Mutations in a minibinder against PatD

The target is the heterocyst frequency control protein PatD from Cyanobacterium.

Target sequence: MLPKSHFPLLSDWLNLLVEFQKIFTSNSDDIDQIFSQWRKIQNYLQTEIMTFEENNIDISAFPQWQSWQRETHRYWKLINTELLFWKSSVSPSTKQKRKESVLQHLQGMIQLTIKNQ

Starting minibinder: MISREEIERIVERYVKRIEKVIGELIEIYYSYVKEAGEDPEEALEELIRAIALLVRDSLEEMKEEIEEEEEKYRRRRRR

Backbone model:
């Protein structure tokens, strides 16, 4: 369980991820909308999550925060690559497989965030 | 069987697409090091793995396209 002082960050992060999931699931033809939401997620990760320092958190909770932070960043990088592959896919079957892979890993990141609330 | 020239055109399209996406991957992984401060050695290993996956997927797509063109050719010849 992560310290309470960063719960708003987890809530904001979760809302960004769920909104992306909605957009990507329902309208994969609107590339601009999809990547606009993905850039918001990237900016939040870089400016709010990865910059959250030891001084801002209870020292007893910091190892758990760091673990979540690293695992979330690893998920984000994996999905970032998969989105590029999905965008670049020509074949409908490959594009569908890549979409399913993105959604699977996105759900994993969502569940990781929920578990740490 | 579809012509040698037709196979060559398909292969050329996929090779150019792979080159373009590799360029995009390099930019992404370079930014992880420069902007996010990631370890350069780890980022390079991740980039190489991503390139390998890209090439594998692209070759599967290319194979599918060649097989589809062969089926179209056979249908036209049967008519």
């Amino acid at each position: 369980m992560l310290p309470k002082s960063h719960f708003p960050l987890l809530s904001d992060w979760l809302n960004l991820l769920v909104e992306f999931q909605k957009i990507f699931t329902s309208n994969s033809d609107d590339i601009d909308q999809i990547f606009s939401q993905w850039r918001k997620i990237q900016n939040y990760l870089q400016t709010e999550i990865m910059t959250f320092e030891e001084n801002n958190i209870d020292i007893s909770a910091f190892p758990q925060w760091q673990s979540w932070q690293r695992e979330t960043h690893r998920y984000w990088k994996l999905i970032n690559t998969e989105l590029l592959f999905w965008k670049s896919s020509v074949s409908p079957s490959t594009k569908q497989k890549r979409k399913e892979s993105v959604l699977q890993h996105l759900q994993g990141m969502i569940q990781l965030t929920i578990k740490n609330q | 069987m579809i012509s040698r020239e037709e196979i060559e055109r398909i292969v050329e399209r996929y090779v150019k697409r792979i080159e373009k996406v590799i360029g995009e991957l390099i930019e992404i992984y370079y930014s992880y090091v420069k902007e996010a401060g990631e370890d350069p050695e780890e980022a390079l290993e991740e980039l190489i793995r991503a390139i390998a996956l890209l090439v594998r997927d692209s070759l599967e797509e290319m194979k599918e396209e060649i097989e589809e063109e062969e089926e179209k050719y056979r249908r036209r010849r049967r008519r």

All structures and outcomes here are computed predictions, untested by experiment.

The first design changes binder leucine 25 to valine and tyrosine 32 to leucine, both in helix 1. Leu25 rests against target Leu84 and Phe85, while Tyr32 lies against target Trp76 and Lys77 and hydrogen-bonds to Asn80. The modelled interface deteriorates sharply, and no reliable pose emerges. Both side chains shrink, so lost packing at either site could be responsible.

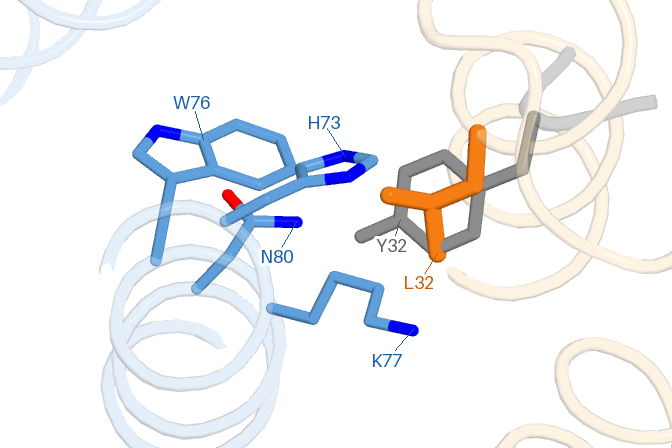
Tyrosine 32 to leucine, with the old side chain gray, the new one orange, and target His73, Trp76, Lys77 and Asn80 blue. Throughout, dashed lines are the polar contacts of just the one model drawn; some don't hold up in repeat predictions, and the text doesn't count them.

The next design combines tyrosine 32 to aspartate with leucine 53 to tryptophan, in helix 2, where Leu53 grazes target Phe85 and Arg98. It scores far below the current lead, still the starting design. With the binder's placement uncertain, the lost ring and the added bulk are both plausible causes.

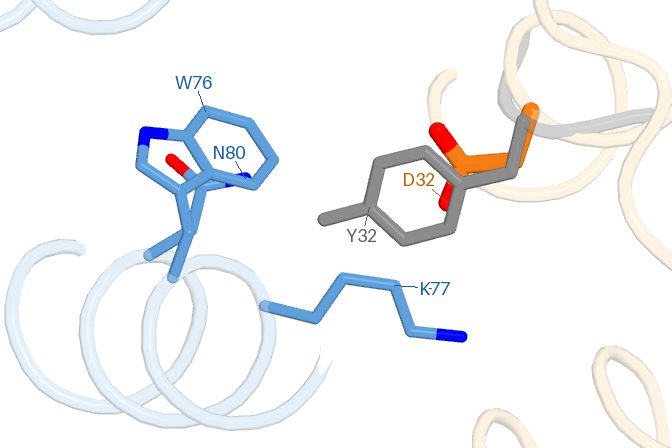
Tyrosine 32 to aspartate, overlaid on the earlier pose, with target Trp76, Lys77 and Asn80.

Isoleucine 48 to leucine alters a helix 2 residue with no consistent target contact. Predicted affinity is essentially unchanged, and the mutation is not kept. Leucine finds no stable partner either, which probably explains the indifference.

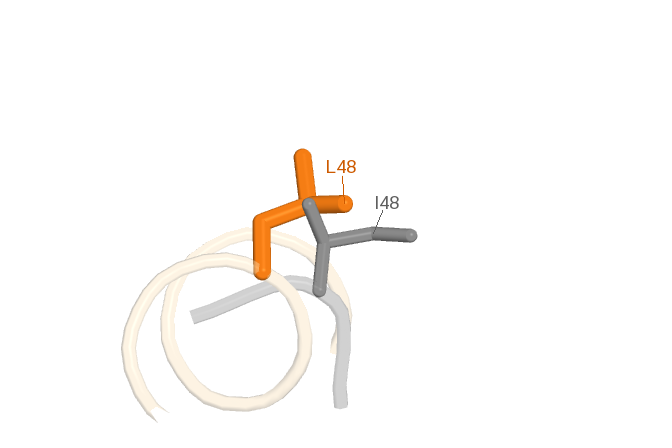
Isoleucine 48 to leucine, with no target residue near enough to draw.

Arginine 17 to leucine replaces a helix 1 side chain that leans on target Val90. The design scores level with the current lead and is set aside. Leu17 only brushes target Ser88 and Val90, suggesting that the arginine's packing contributes little.

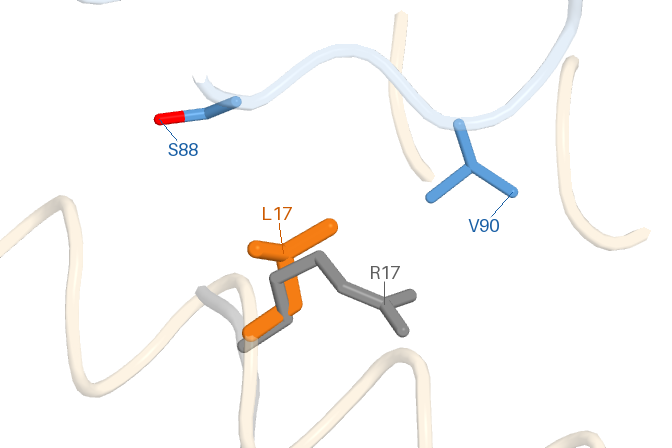
Arginine 17 to leucine, with target Ser88 and Val90.

Tyrosine 32 to phenylalanine removes just the hydroxyl from the residue that meets target Trp76, Lys77 and Asn80. The calculation strongly disfavors it and cannot settle on a pose. The hydroxyl may help to position the ring among polar neighbors.

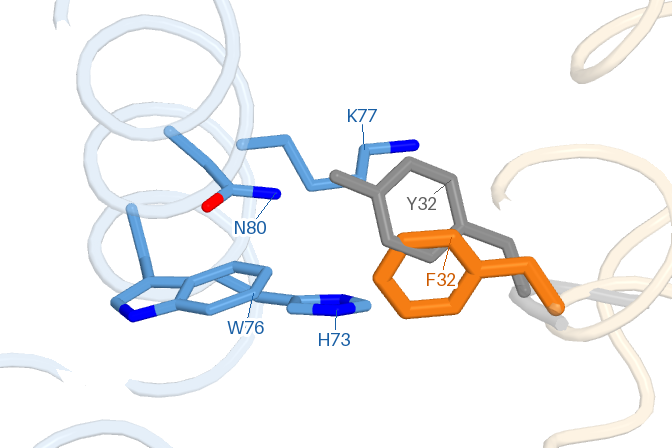
Tyrosine 32 to phenylalanine, overlaid on the earlier pose, with target His73, Trp76, Lys77 and Asn80.

Isoleucine 28 to tryptophan enlarges a helix 1 residue in glancing contact with target Asn80 and Leu84. Predicted affinity falls steeply. There is no dependable pose to inspect, but the rigid indole may be too broad for this space.

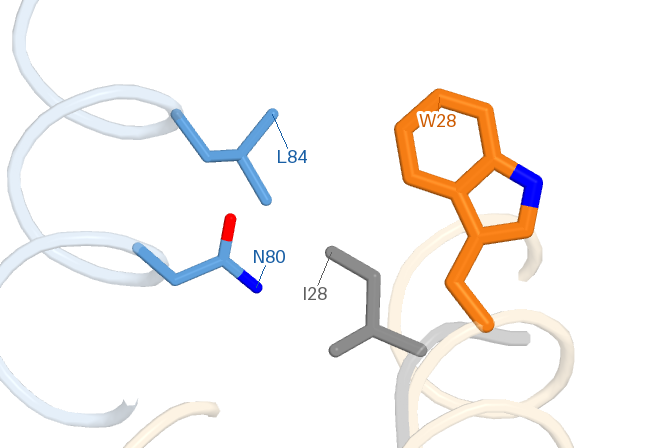
Isoleucine 28 to tryptophan, overlaid on the earlier pose, with target Asn80 and Leu84.

Tyrosine 29 to histidine is paired with alanine 36 to glycine in helix 1. Tyr29 hydrogen-bonds to target Thr81, and Ala36 has no regular partner. The modelled interface is about as good as before, so the current lead stays. Neither new residue holds a contact, and the pose shifts. Binder Leu25, Ile28 and Tyr32 gain packing with target Thr81, Asn80 and His73, respectively. Tyr32 loses target Trp76 and its bond to Asn80, and binder Glu38 loses its hydrogen bond to target His73. These gains and losses may cancel.

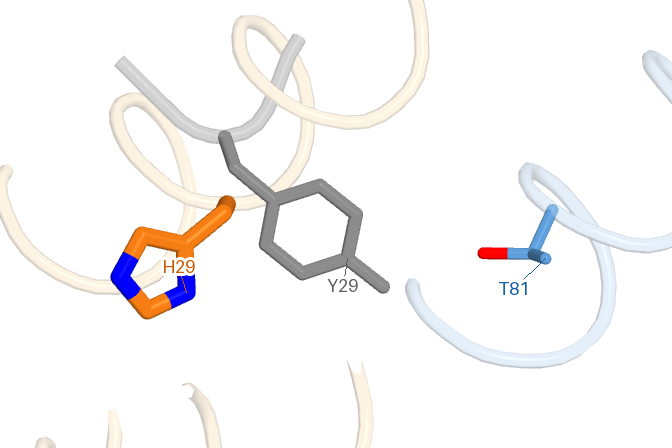
Tyrosine 29 to histidine, with target Thr81.

Leucine 53 to glutamate puts an acid where leucine skims target Phe85 and Arg98. The modelled interface improves, and this design becomes the current lead. Glu53 packs against both residues and forms a salt bridge with Arg98, which already pairs with binder Asp57. The added charge pairing probably outweighs a lost hydrogen bond between binder Glu38 and target His73.

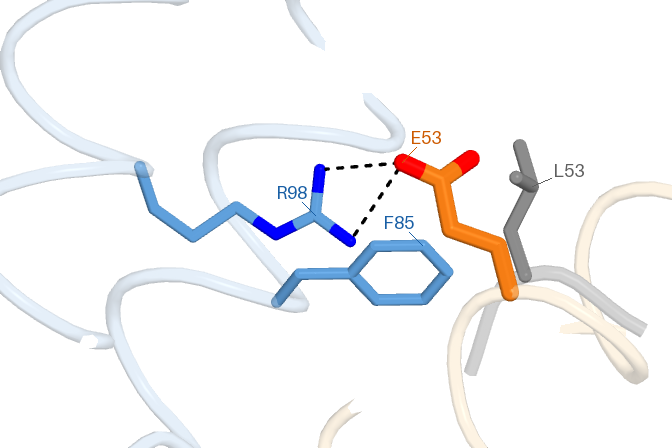
Leucine 53 to glutamate, with target Phe85 and Arg98.

Tyrosine 32 to phenylalanine now recurs with Glu53 present, again removing the hydroxyl near target Asn80. The design scores far below the current lead. Phe32 keeps target Trp76 but trades Lys77 and Asn80 for Leu45, Gln46 and His73, while binder Arg17 and Tyr29 lose their links to target Val90 and Thr81. This supports a positioning role for the hydroxyl, although the shifted pose of the His29 and Gly36 design did without the Asn80 bond.

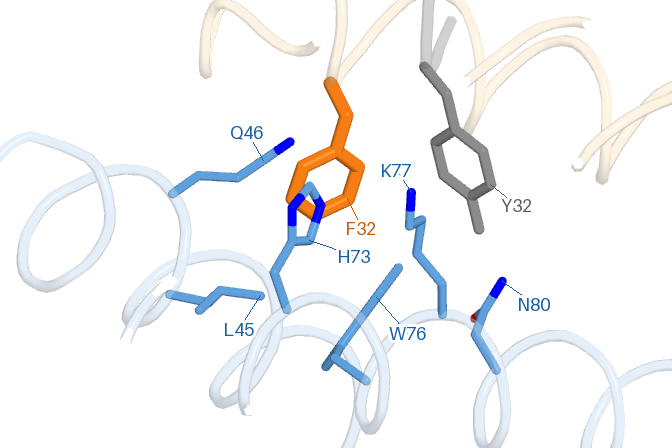
Tyrosine 32 to phenylalanine, with target Leu45, Gln46, His73, Trp76, Lys77 and Asn80.

Glutamate 24 to valine changes a helix 1 residue lying along target Leu84. Predicted affinity falls a long way, and the binder has no well-defined placement. Valine is short, branches near the backbone and suits helices less well, any of which could contribute.

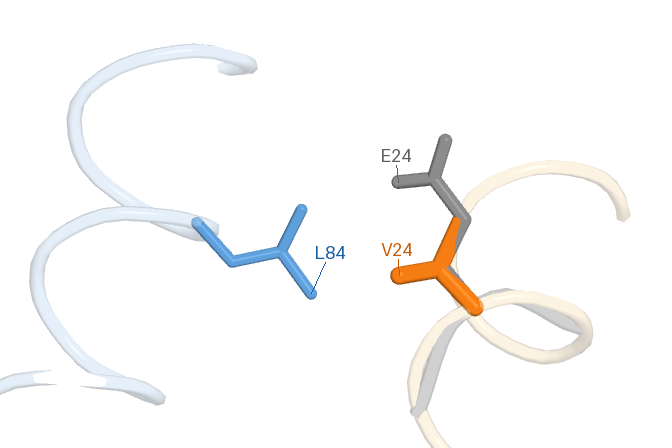
Glutamate 24 to valine, overlaid on the earlier pose, with target Leu84.

Glutamate 24 to leucine brings a longer hydrophobic side chain to the same contact with target Leu84. It is disfavored by the calculation, though less severely. Leu24 retains that packing, while binder Tyr29 loses its bond to target Thr81. The two substitutions suggest a preference for glutamate that the local contacts do not explain.

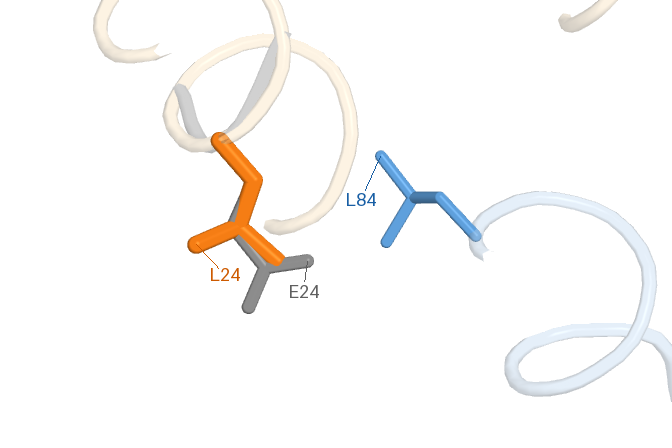
Glutamate 24 to leucine, with target Leu84.

Leucine 25 to valine, this time alone, shortens the side chain facing target Leu84 and Phe85. The modelled interface deteriorates greatly, leaving no trustworthy pose. Valine probably cannot fill this hydrophobic contact, which could by itself account for the first design's result.

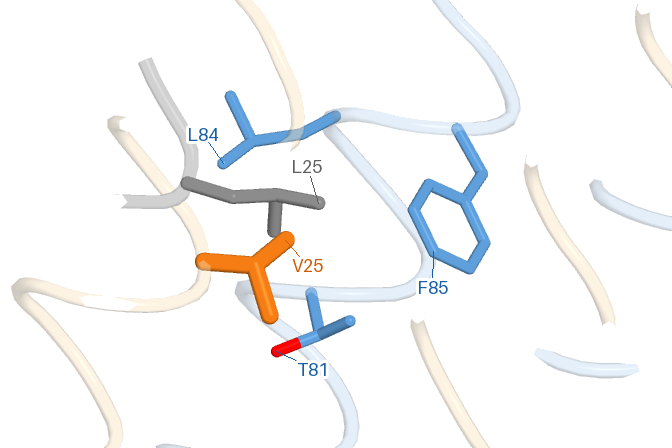
Leucine 25 to valine, with target Thr81, Leu84 and Phe85.

Glutamate 61 to histidine alters a helix 2 residue that touches target Ser89, Val90, Ser91 and Thr94 and hydrogen-bonds to the loop backbone at Val90 and Ser91. The design is heavily disfavored by the calculation, and its pose is unresolved. A carboxylate can accept bonds from adjacent backbone amides, an arrangement histidine is unlikely to reproduce.

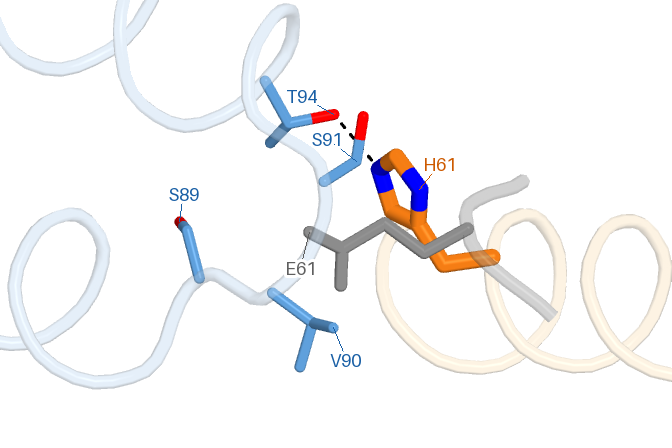
Glutamate 61 to histidine, with target Ser89, Val90, Ser91 and Thr94.

Alanine 36 to tryptophan places a large ring where the current lead only just reaches target His73. Predicted affinity rises, and the mutation is carried forward alongside Glu53. Trp36 spreads across target Leu45, Gln46, Met50, His73 and Trp76, although binder Glu61 slips off target Ser89. The indole probably helps by covering a largely hydrophobic patch beyond alanine's reach.

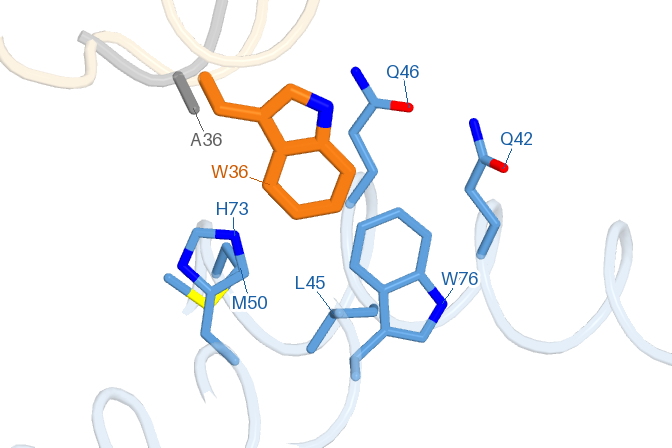
Alanine 36 to tryptophan, with target Gln42, Leu45, Gln46, Met50, His73 and Trp76.

Glutamate 61 to leucine removes the carboxylate bonded to the backbone of target Val90 and Ser91. This design scores below the current lead. Leu61 merely grazes target Thr94, and binder Glu53 loses packing with target Arg98. Binder Val21 and Trp36 gain target Phe85 and Gln42, respectively, but this apparently cannot replace the hydrogen bonds to the loop.

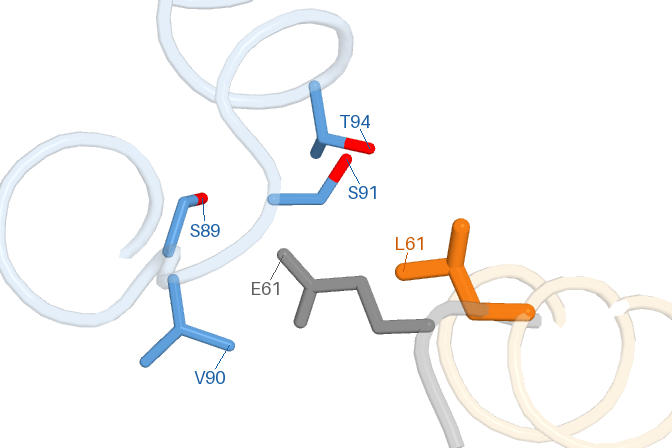
Glutamate 61 to leucine, with target Ser89, Val90, Ser91 and Thr94.

Glutamate 38 to phenylalanine changes the loop between the binder's helices, where Glu38 touches target His73 and forms a salt bridge with Lys77. The modelled interface deteriorates. Phe38 contacts only Lys77, which also loses its salt bridge to binder Glu46. Leaving that lysine without its acidic partners is the likely cost.

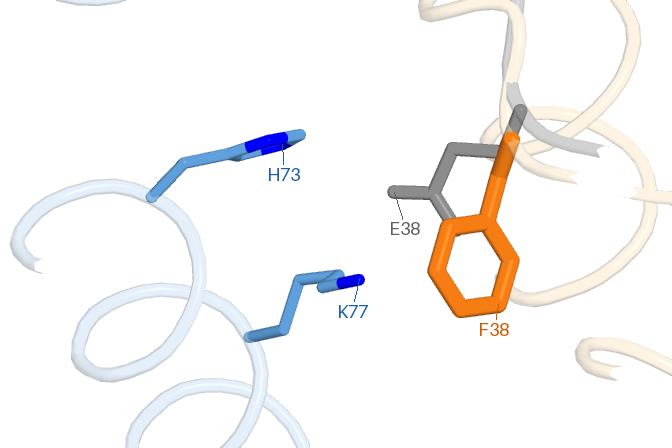
Glutamate 38 to phenylalanine, with target His73 and Lys77.

Leucine 25 to phenylalanine enlarges the residue set against target Leu84 and Phe85. Predicted affinity falls. Phe25 keeps both partners, but other contacts rearrange. Among them, binder Val21 moves from target Leu84 to Ser88, binder Tyr32 replaces Tyr29 in bonding to target Thr81, and binder Glu53 loses packing with target Arg98. Taken with the valine result, this suggests a site sized for leucine.

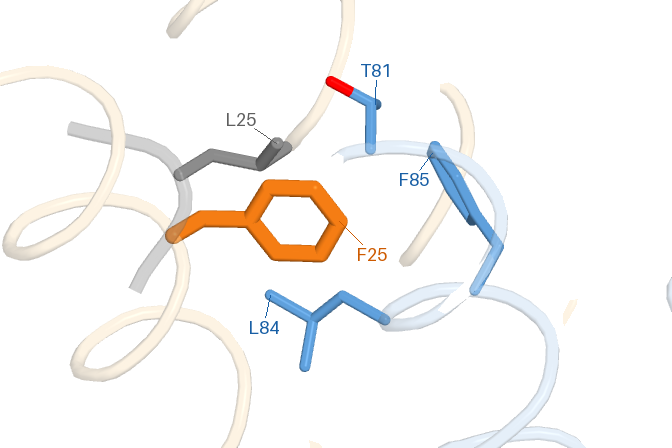
Leucine 25 to phenylalanine, with target Thr81, Leu84 and Phe85.

Tyrosine 14 to histidine comes together with isoleucine 28 to arginine in helix 1. Tyr14 lightly touches target Val90, as Ile28 does target Asn80 and Leu84. The pair is favored by the calculation, and both join the current lead. His14 remains marginal, whereas Arg28 lies along Asn80 and Leu84 and hydrogen-bonds to the Asn80 backbone. Binder Val21 gains target Phe85, binder Glu38 regains its bond to target His73, and binder Tyr29 loses its bond to target Thr81. A slender, flexible arginine may fit where tryptophan did not, but neither mutation is tested alone.

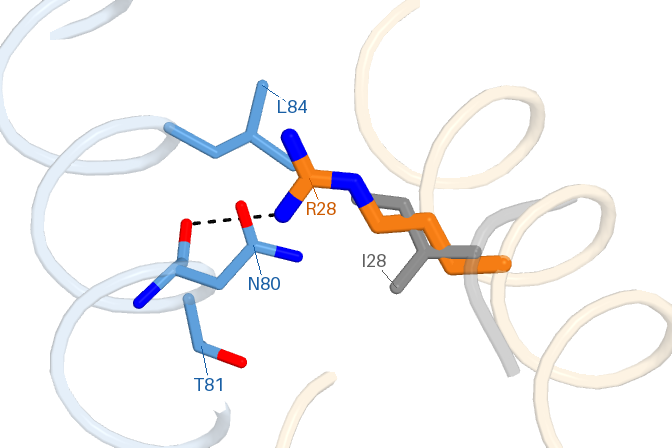
Isoleucine 28 to arginine, with target Asn80, Thr81 and Leu84.

Alanine 50 to glutamine extends a helix 2 residue on the fringe of target Thr81 and Phe85. Predicted affinity holds steady, and the mutation is not adopted. Gln50 packs against Thr81 and hydrogen-bonds to it, a gain perhaps offset by the loss of the bond between binder Glu38 and target His73.

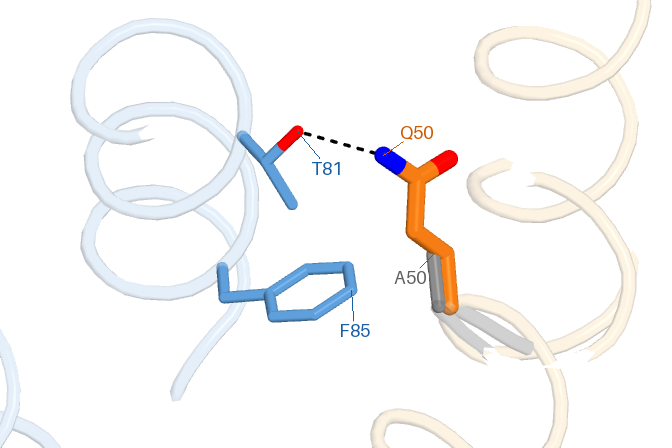
Alanine 50 to glutamine, with target Thr81 and Phe85.

The best design overall carries tyrosine 14 to histidine, isoleucine 28 to arginine, alanine 36 to tryptophan and leucine 53 to glutamate. It scores far above the starting design, and its interface is predicted with confidence.

Final sequence: MISREEIERIVERHVKRIEKVIGELIERYYSYVKEWGEDPEEALEELIRAIAELVRDSLEEMKEEIEEEEEKYRRRRRR

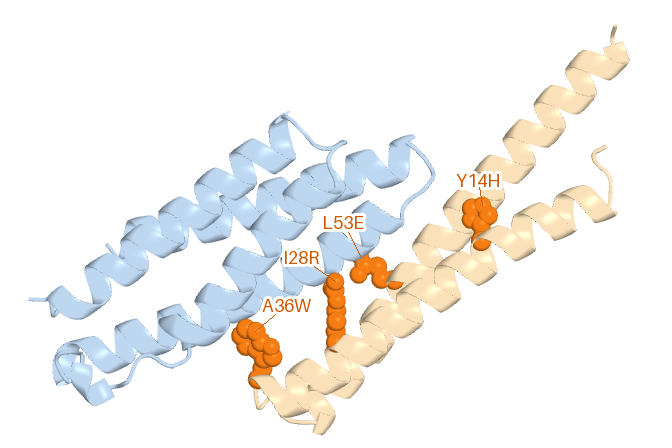
The final complex, with the target pale blue, the binder pale orange, and side chains that differ from the start as orange spheres.

Against PatD, the predictions favor a hydrophobic center in which binder Val21, Leu25 and Leu54 cover target Leu84 and Phe85, with leucine the preferred size at position 25 and Glu24 alongside. Further along helix 1, they favor Tyr32 against target Trp76, Lys77 and Asn80, and a large aromatic at position 36 over the patch around target Leu45 and Met50. Binder Arg28, favored together with His14, reaches the backbone of target Asn80.

Around this center, the predictions favor acids on the binder: Glu38 and Glu46 for target Lys77, Glu53 and Asp57 for target Arg98, and Glu61 for the backbone of target Val90 and Ser91. They disfavor hydrophobic replacements at binder positions 24, 38 and 61, histidine at 61, tryptophan at 28, valine or phenylalanine at 25, and even the removal of the hydroxyl from Tyr32.